# Substitutions in a minibinder against a DUF7689 domain-containing protein

Target, a bacterial DUF7689 domain-containing protein: MESLVEVFGGLDYEPCGNNGLESGFEKIALYERDGRFEHAALQTSTGRWRSKMGEGPVIEHPSPESLADGMYGNPTILMRRRRG

Starting binder: MEIIYITFKNKGGEKKTLKLKPRKKSTAKKIIEIIEKQRFNNKKSGIQISIYVKDKPPIEIRDPKELIKLLQMILFLLEQQ

The two are predicted to dock like this:
């Protein structure tokens, strides 16, 4: 997990403590299970979230916690960056 | 523009470095090709994978599956912009 946080840091993401919509920012939530990266969700412009479900569809969900304790483990890290 | 360098080093010391611009739409094809190659060649032993991003120490990837997951997320981000 820490290695992937560093990669996204190099892409101008910074850790954040808030999954709410912030004007001018885009956010991601990183899911881990057993200390391993399993999935990431992307915040949309409405404050809802999108996840690519493996080879399945992109789904929209109200929060990172909507997929918590499931097939991808838990959303333990939130990061944000300026929209380009 | 942000740039990711991925270096593959074999046991003979030969290096190959790929340059990716993760926000440029044309990068999607390159990412797909890398993912496919990693899935095909995942049994080759002795390949060292390093990722270089701006202002960070080199990031060592011990498991090709972790590289695939990272690239899939980058591809997803690129497709959603």
């Amino acid at each position: 997990m820490e290695s992937l946080v560093e990669v996204f840091g190099g892409l101008d993401y910074e850790p954040c403590g808030n999954n709410g919509l912030e004007s001018g920012f885009e956010k991601i939530a990183l899911y881990e299970r057993d200390g391993r990266f399993e999935h990431a969700a992307l915040q949309t412009s409405t404050g809802r979230w999108r996840s690519k479900m493996g080879e399945g569809p992109v789904i929209e969900h109200p929060s990172p916690e909507s997929l918590a304790d499931g097939m991808y483990g838990n959303p333990t890290i939130l990061m944000r960056r300026r929209r380009g | 523009m942000e740039i990711i360098y991925i270096t593959f080093k074999n046991k003979g010391g030969e290096k190959k470095t790929l340059k990716l611009k993760p926000r440029k739409k044309s990068t999607a094809k390159k990412i797909i090709e890398i993912i496919e190659k990693q899935r095909f060649n995942n049994k080759k032993s002795g390949i060292q994978i390093s990722i270089y991003v701006k202002d960070k120490p080199p990031i060592e990837i011990r498991d090709p599956k972790e590289l695939i997951k990272l690239l899939q997320m980058i591809l997803f981000l690129l497709e959603q912009q």

All structures and outcomes here come from computational prediction, and none has been confirmed by experiment.

## Round 1: I4V+D63V

In the starting binder, our first baseline, strand residue I4 rests against target L11, and loop residue D63 forms a salt bridge with target R36. Changing both to valine comes out behind in the prediction. No reliable binding arrangement emerges, so the cause is uncertain, though valine has less reach than isoleucine and cannot pair with arginine.

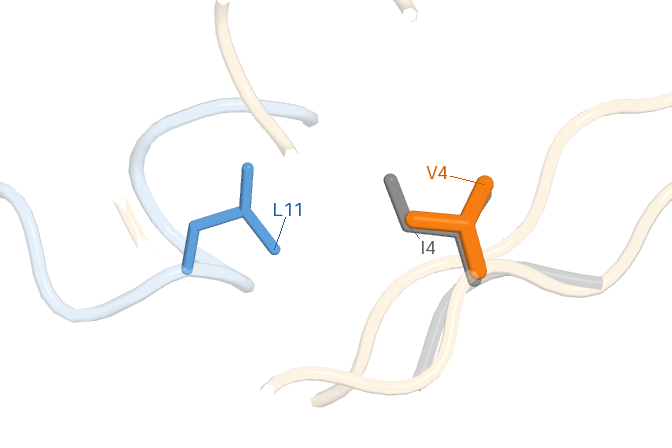
I4V beside target L11, overlaid on the baseline's pose, with the old side chain gray, the new one orange and target residues blue. These views use one predicted model apiece and draw its polar contacts as dashes; the description keeps to bonds found in a majority of the models.

## Round 2: E2Y+E66A

The binder's loop residue E2 touches target L11 near the like-charged D12, while E66, in its second helix, only grazes target R36. The variant is inferior by the score. Y2 lies on target G9 and G10, A66 finds no stable partner, and binder K56 loses its salt bridge to target E6. Such losses may outweigh any relief of charge repulsion.

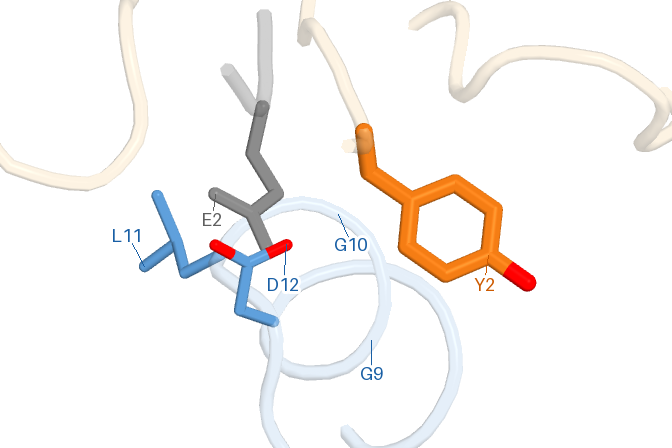
E2Y near target G9, G10, L11 and D12, with the old binder overlaid on the new pose.

## Round 3: K56R+M73A

Binder K56, in a loop, pairs with target E6 and lies over G9 and G10, while M73, in the second helix, meets target F8 and A40. Predicted affinity rises sharply, and this becomes the baseline.

R56 keeps the salt bridge and hydrogen-bonds to the backbone of target G9. A73 touches target F37, and binder E2 gains a backbone hydrogen bond with target G10. Arginine offers more hydrogen-bond donors, and alanine may let the helix settle closer, but their contributions cannot be separated.

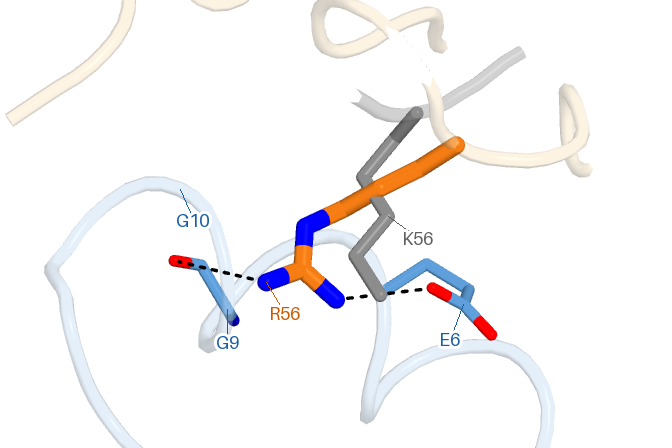
K56R with target E6, G9 and G10.

## Round 4: F76W

On the binder's second helix, F76 lies across target strand residues L42, R50, S51, K52 and V58. Tryptophan comes out far behind in the prediction. It reaches the same residues, but contacts elsewhere disappear, including binder I51 against target V7. The larger ring may push the whole binder out of position.

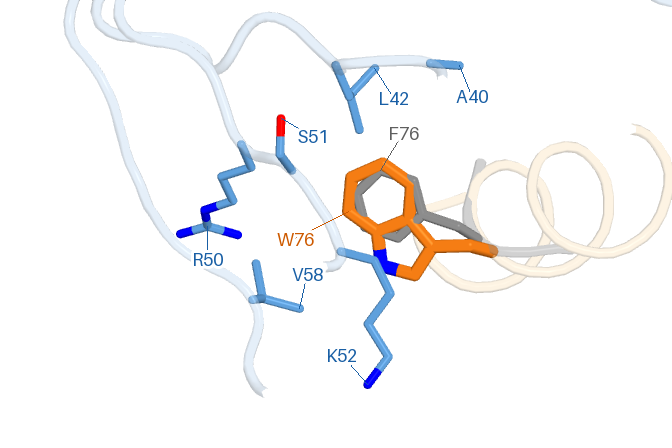
F76W among target A40, L42, R50, S51, K52 and V58.

## Round 5: F76M

The same phenylalanine, resting on the target's strands, now becomes a flexible methionine. Predicted affinity falls steeply. M76 keeps the same neighbours, but binder E2 loses its backbone bond to target G10. Together with round 4, this suggests that the patch suits phenylalanine's particular size and flat shape.

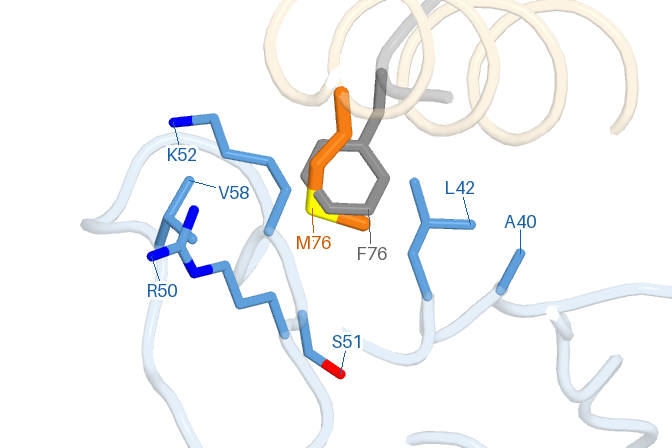
F76M among target A40, L42, R50, S51, K52 and V58.

## Round 6: D55G

Binder D55 sits in a loop and makes no lasting contact with the target. Glycine is superior by the score and joins the baseline. It makes no lasting contact either, so contacts do not explain the gain. Greater backbone freedom beside binder R56 is one possibility.

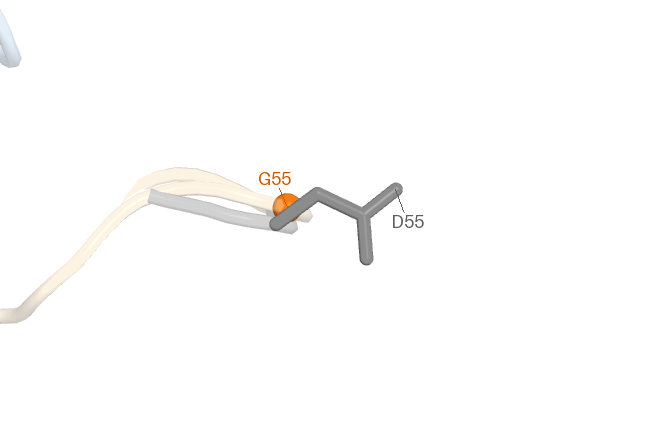
D55G, with no target residue near enough to draw.

## Round 7: L70I

L70, on the binder's second helix, nestles against target L4, F8 and F37. Isoleucine comes out about level in the prediction and is not adopted. It retains L4 and F37 but gives up F8, suggesting some tolerance for a different hydrophobic shape.

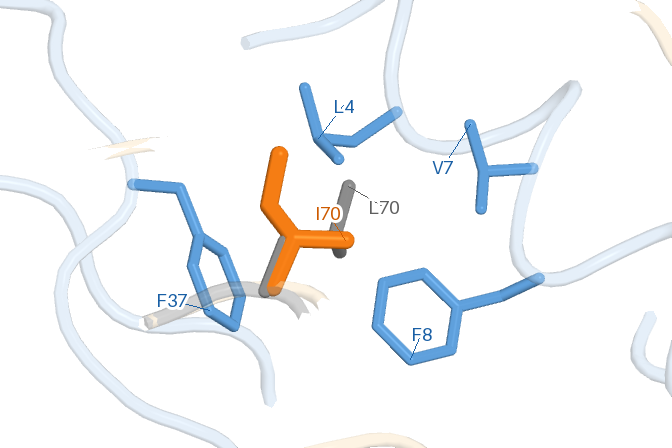
L70I with target L4, V7, F8 and F37.

## Round 8: M1L+D63N

The binder's terminal M1 touches target L11 and makes a backbone hydrogen bond to D12, while binder D63 pairs with target R36. This variant is far inferior by the score. L1 keeps the L11 contact without the hydrogen bond, and neutral N63 only brushes R36. Either lost polar interaction could be responsible.

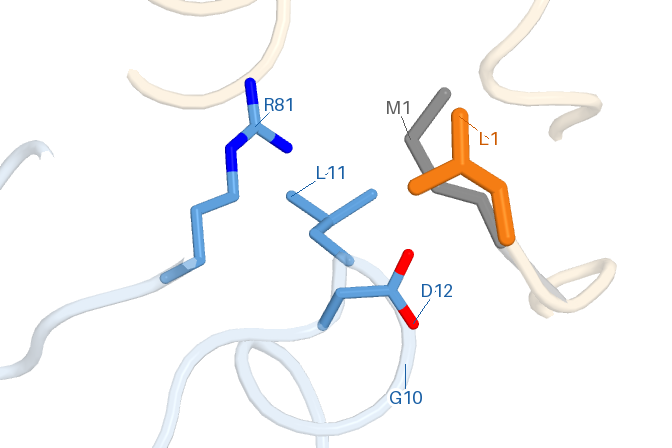
M1L near target G10, L11, D12 and R81.

## Round 9: E2R

Binder E2 bonds to target G10, backbone to backbone, and arginine reverses its charge. Predicted affinity is essentially unchanged, so the baseline stays. R2 preserves that bond, which needs no particular side chain. Its added packing against G10 may offset the loss of binder R56's bond to target G9.

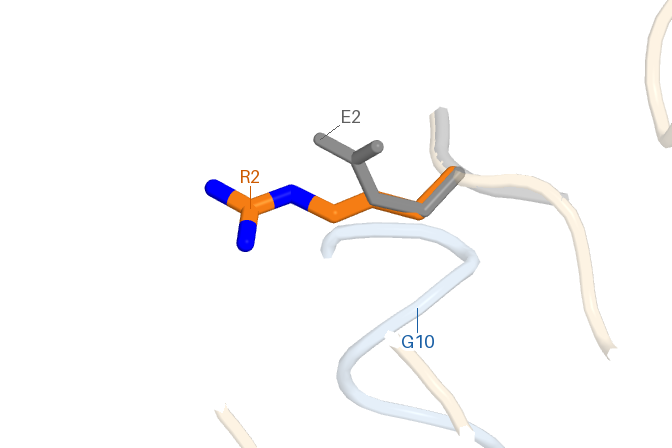
E2R beside target G10.

## Round 10: E2W+I51V

Tryptophan replaces binder E2, the backbone partner of target G10, and valine shortens I51, a third-strand residue touching target V7. The pair finishes far behind in the prediction. V51 still reaches V7, but W2 loses the backbone bond and lies on target L11, which binder M1 and P22 no longer touch. Crowding by the ring is plausible, though I51V may contribute.

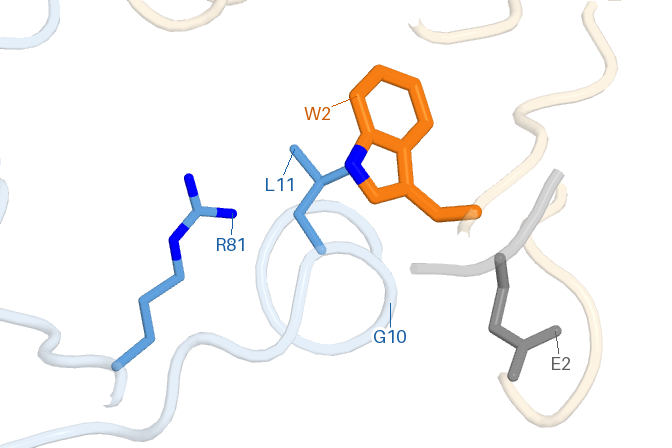
E2W with target G10, L11 and R81.

## Round 11: Q80W

At the end of the binder's second helix, Q80 touches target L42 and hydrogen-bonds to R50. With tryptophan, predicted affinity falls a long way. W80 contacts both residues but lacks the hydrogen bond, so extra bulk seems a poor exchange for glutamine's polar amide.

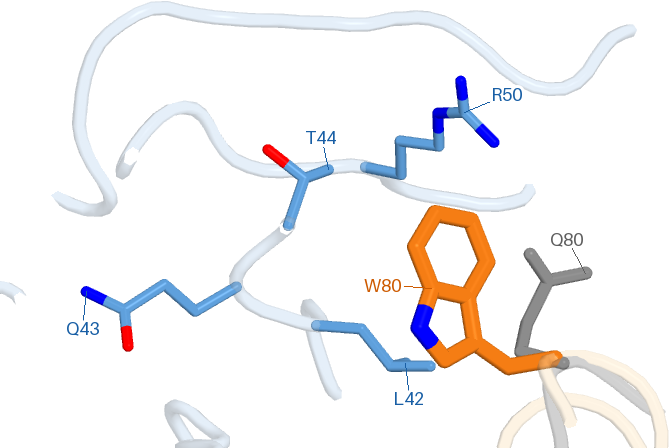
Q80W near target L42, Q43, T44 and R50.

## Round 12: M1R+E66N

Binder M1 engages target L11 and D12. In the current baseline, binder E66 lies against target R36 and F37 and hydrogen-bonds to the F37 backbone. Replacing both proves greatly inferior by the score. R1 scarcely reaches D12, and N66 only skims R36. Asparagine may be too short to make the bond, although both sites lose contacts.

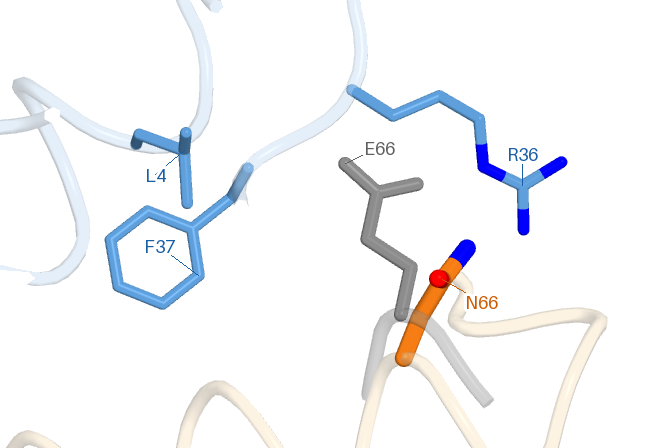
E66N with target L4, R36 and F37.

## Round 13: E66F

Here binder E66, with its bond to the target F37 backbone, changes alone. Phenylalanine comes out far behind in the prediction. The ring meets target L4 and F37 but cannot make that bond, and binder R56 loses its salt bridge to target E6. A hydrogen-bond acceptor with enough reach seems to matter, consistent with round 12.

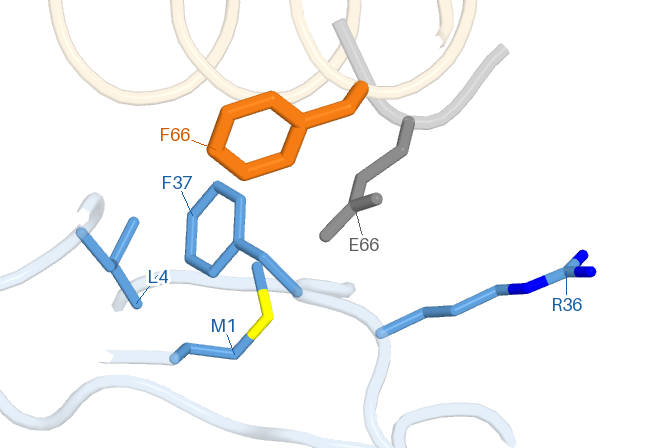
E66F with target M1, L4, R36 and F37.

## Round 14: E2R+I59M

Arginine again replaces binder E2 beside target G10, while methionine replaces I59, a loop residue against target helix residues S3, L4, E6 and V7. The result is roughly tied by the score, and the baseline stands. R2 behaves as in round 9, and M59 keeps S3, L4 and V7, apparently an adequate hydrophobic stand-in.

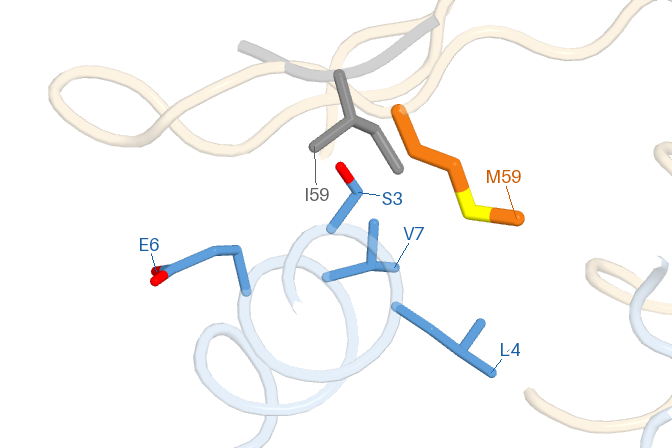
I59M against target S3, L4, E6 and V7.

## Round 15: D63L+L70E

Binder D63, paired with target R36, loses its charge, while binder L70, among target L4, F8 and F37, gains one. Predicted affinity falls sharply, and the binder has no dependable placement. Burying a carboxylate among hydrophobic residues is usually costly, and removing the salt bridge may add to the penalty.

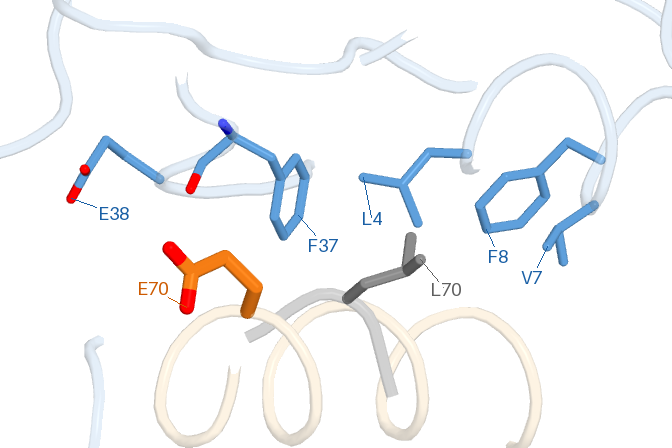
L70E with target L4, V7, F8, F37 and E38.

## Round 16: V53R+I59Y

The binder's loop residue V53 only grazes target E6, V7 and G10, while I59 lies along target S3, L4, E6 and V7. The pair comes out ahead in the prediction and becomes the baseline.

R53 forms a salt bridge with target E6 and covers G9 and G10, although binder R56 lets go of G9. Y59 keeps target S3 and L4 and hydrogen-bonds to the F37 backbone. Elsewhere, binder R39 pairs with target E55. Both new side chains combine packing with a polar interaction, so either could underlie the gain.

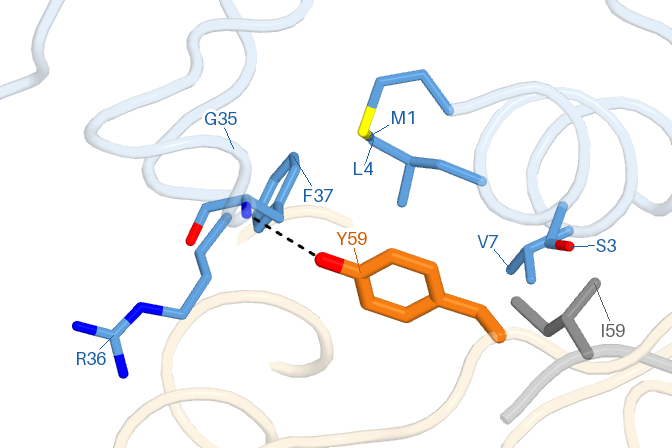
I59Y among target M1, S3, L4, V7, G35, R36 and F37.

## Round 17: Y59V

Binder Y59, spanning target S3, L4 and the F37 backbone, shrinks to valine. The variant is far inferior by the score. V59 touches target S3, E6 and V7 but loses L4 and the hydrogen bond. Reach probably matters here, since isoleucine, methionine and tyrosine all extend to L4.

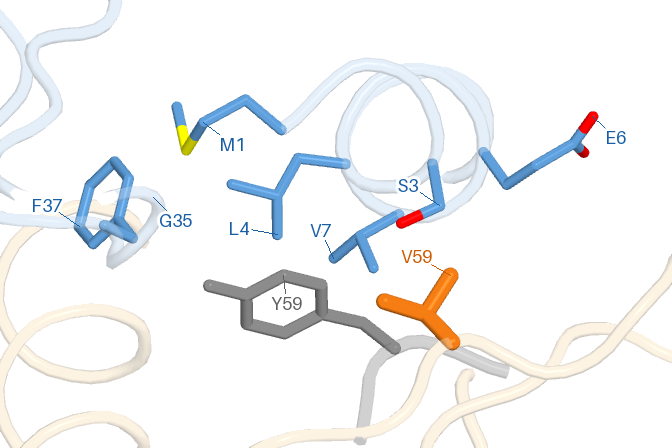
Y59V among target M1, S3, L4, E6, V7, G35 and F37.

## The final design: V53R+D55G+K56R+I59Y+M73A

The best design is the baseline from round 16, which comes out far ahead of the start in the prediction and has a confidently modelled interface.

Final binder: MEIIYITFKNKGGEKKTLKLKPRKKSTAKKIIEIIEKQRFNNKKSGIQISIYRKGRPPYEIRDPKELIKLLQAILFLLEQQ

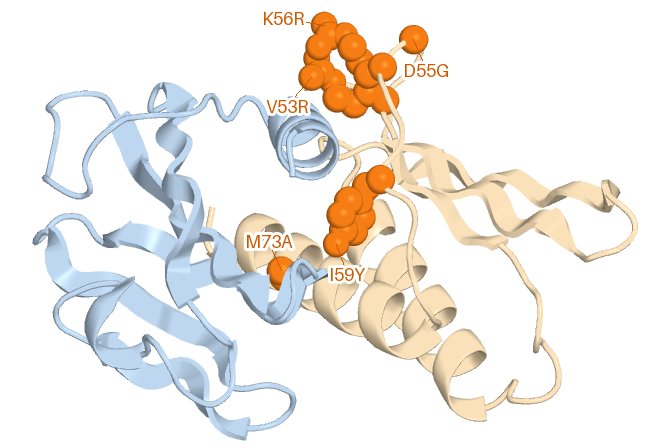
The final complex, with the target pale blue, the binder pale orange and side chains that differ from the start as orange spheres.

## What this target wants from a binder

The predictions favor a binder helix with closely fitted nonpolar side chains: leucine or isoleucine at 70 against target F37, and phenylalanine at 76 across the target's strands. Alanine at 73 suits this face, though it was tested only with K56R. Binder I74 and L77 add hydrophobic contacts but were never varied.

Around this core, the predictions favor polar groups that reach specific partners. These include arginines at binder 53 and 56 for target E6, each introduced alongside another substitution. Binder Y59 and E66 serve the target F37 backbone, and binder Q80 serves target R50. Glycine is preferred to aspartate at binder 55, and position 2 accepts either charge while its backbone stays bonded to target G10.

The predictions argue against tryptophan at binder 76 or 80, methionine at 76, phenylalanine at 66 and valine at 59. Replacing binder M1 or D63, or putting a charge at 70, also looks risky, although that evidence comes only from paired substitutions.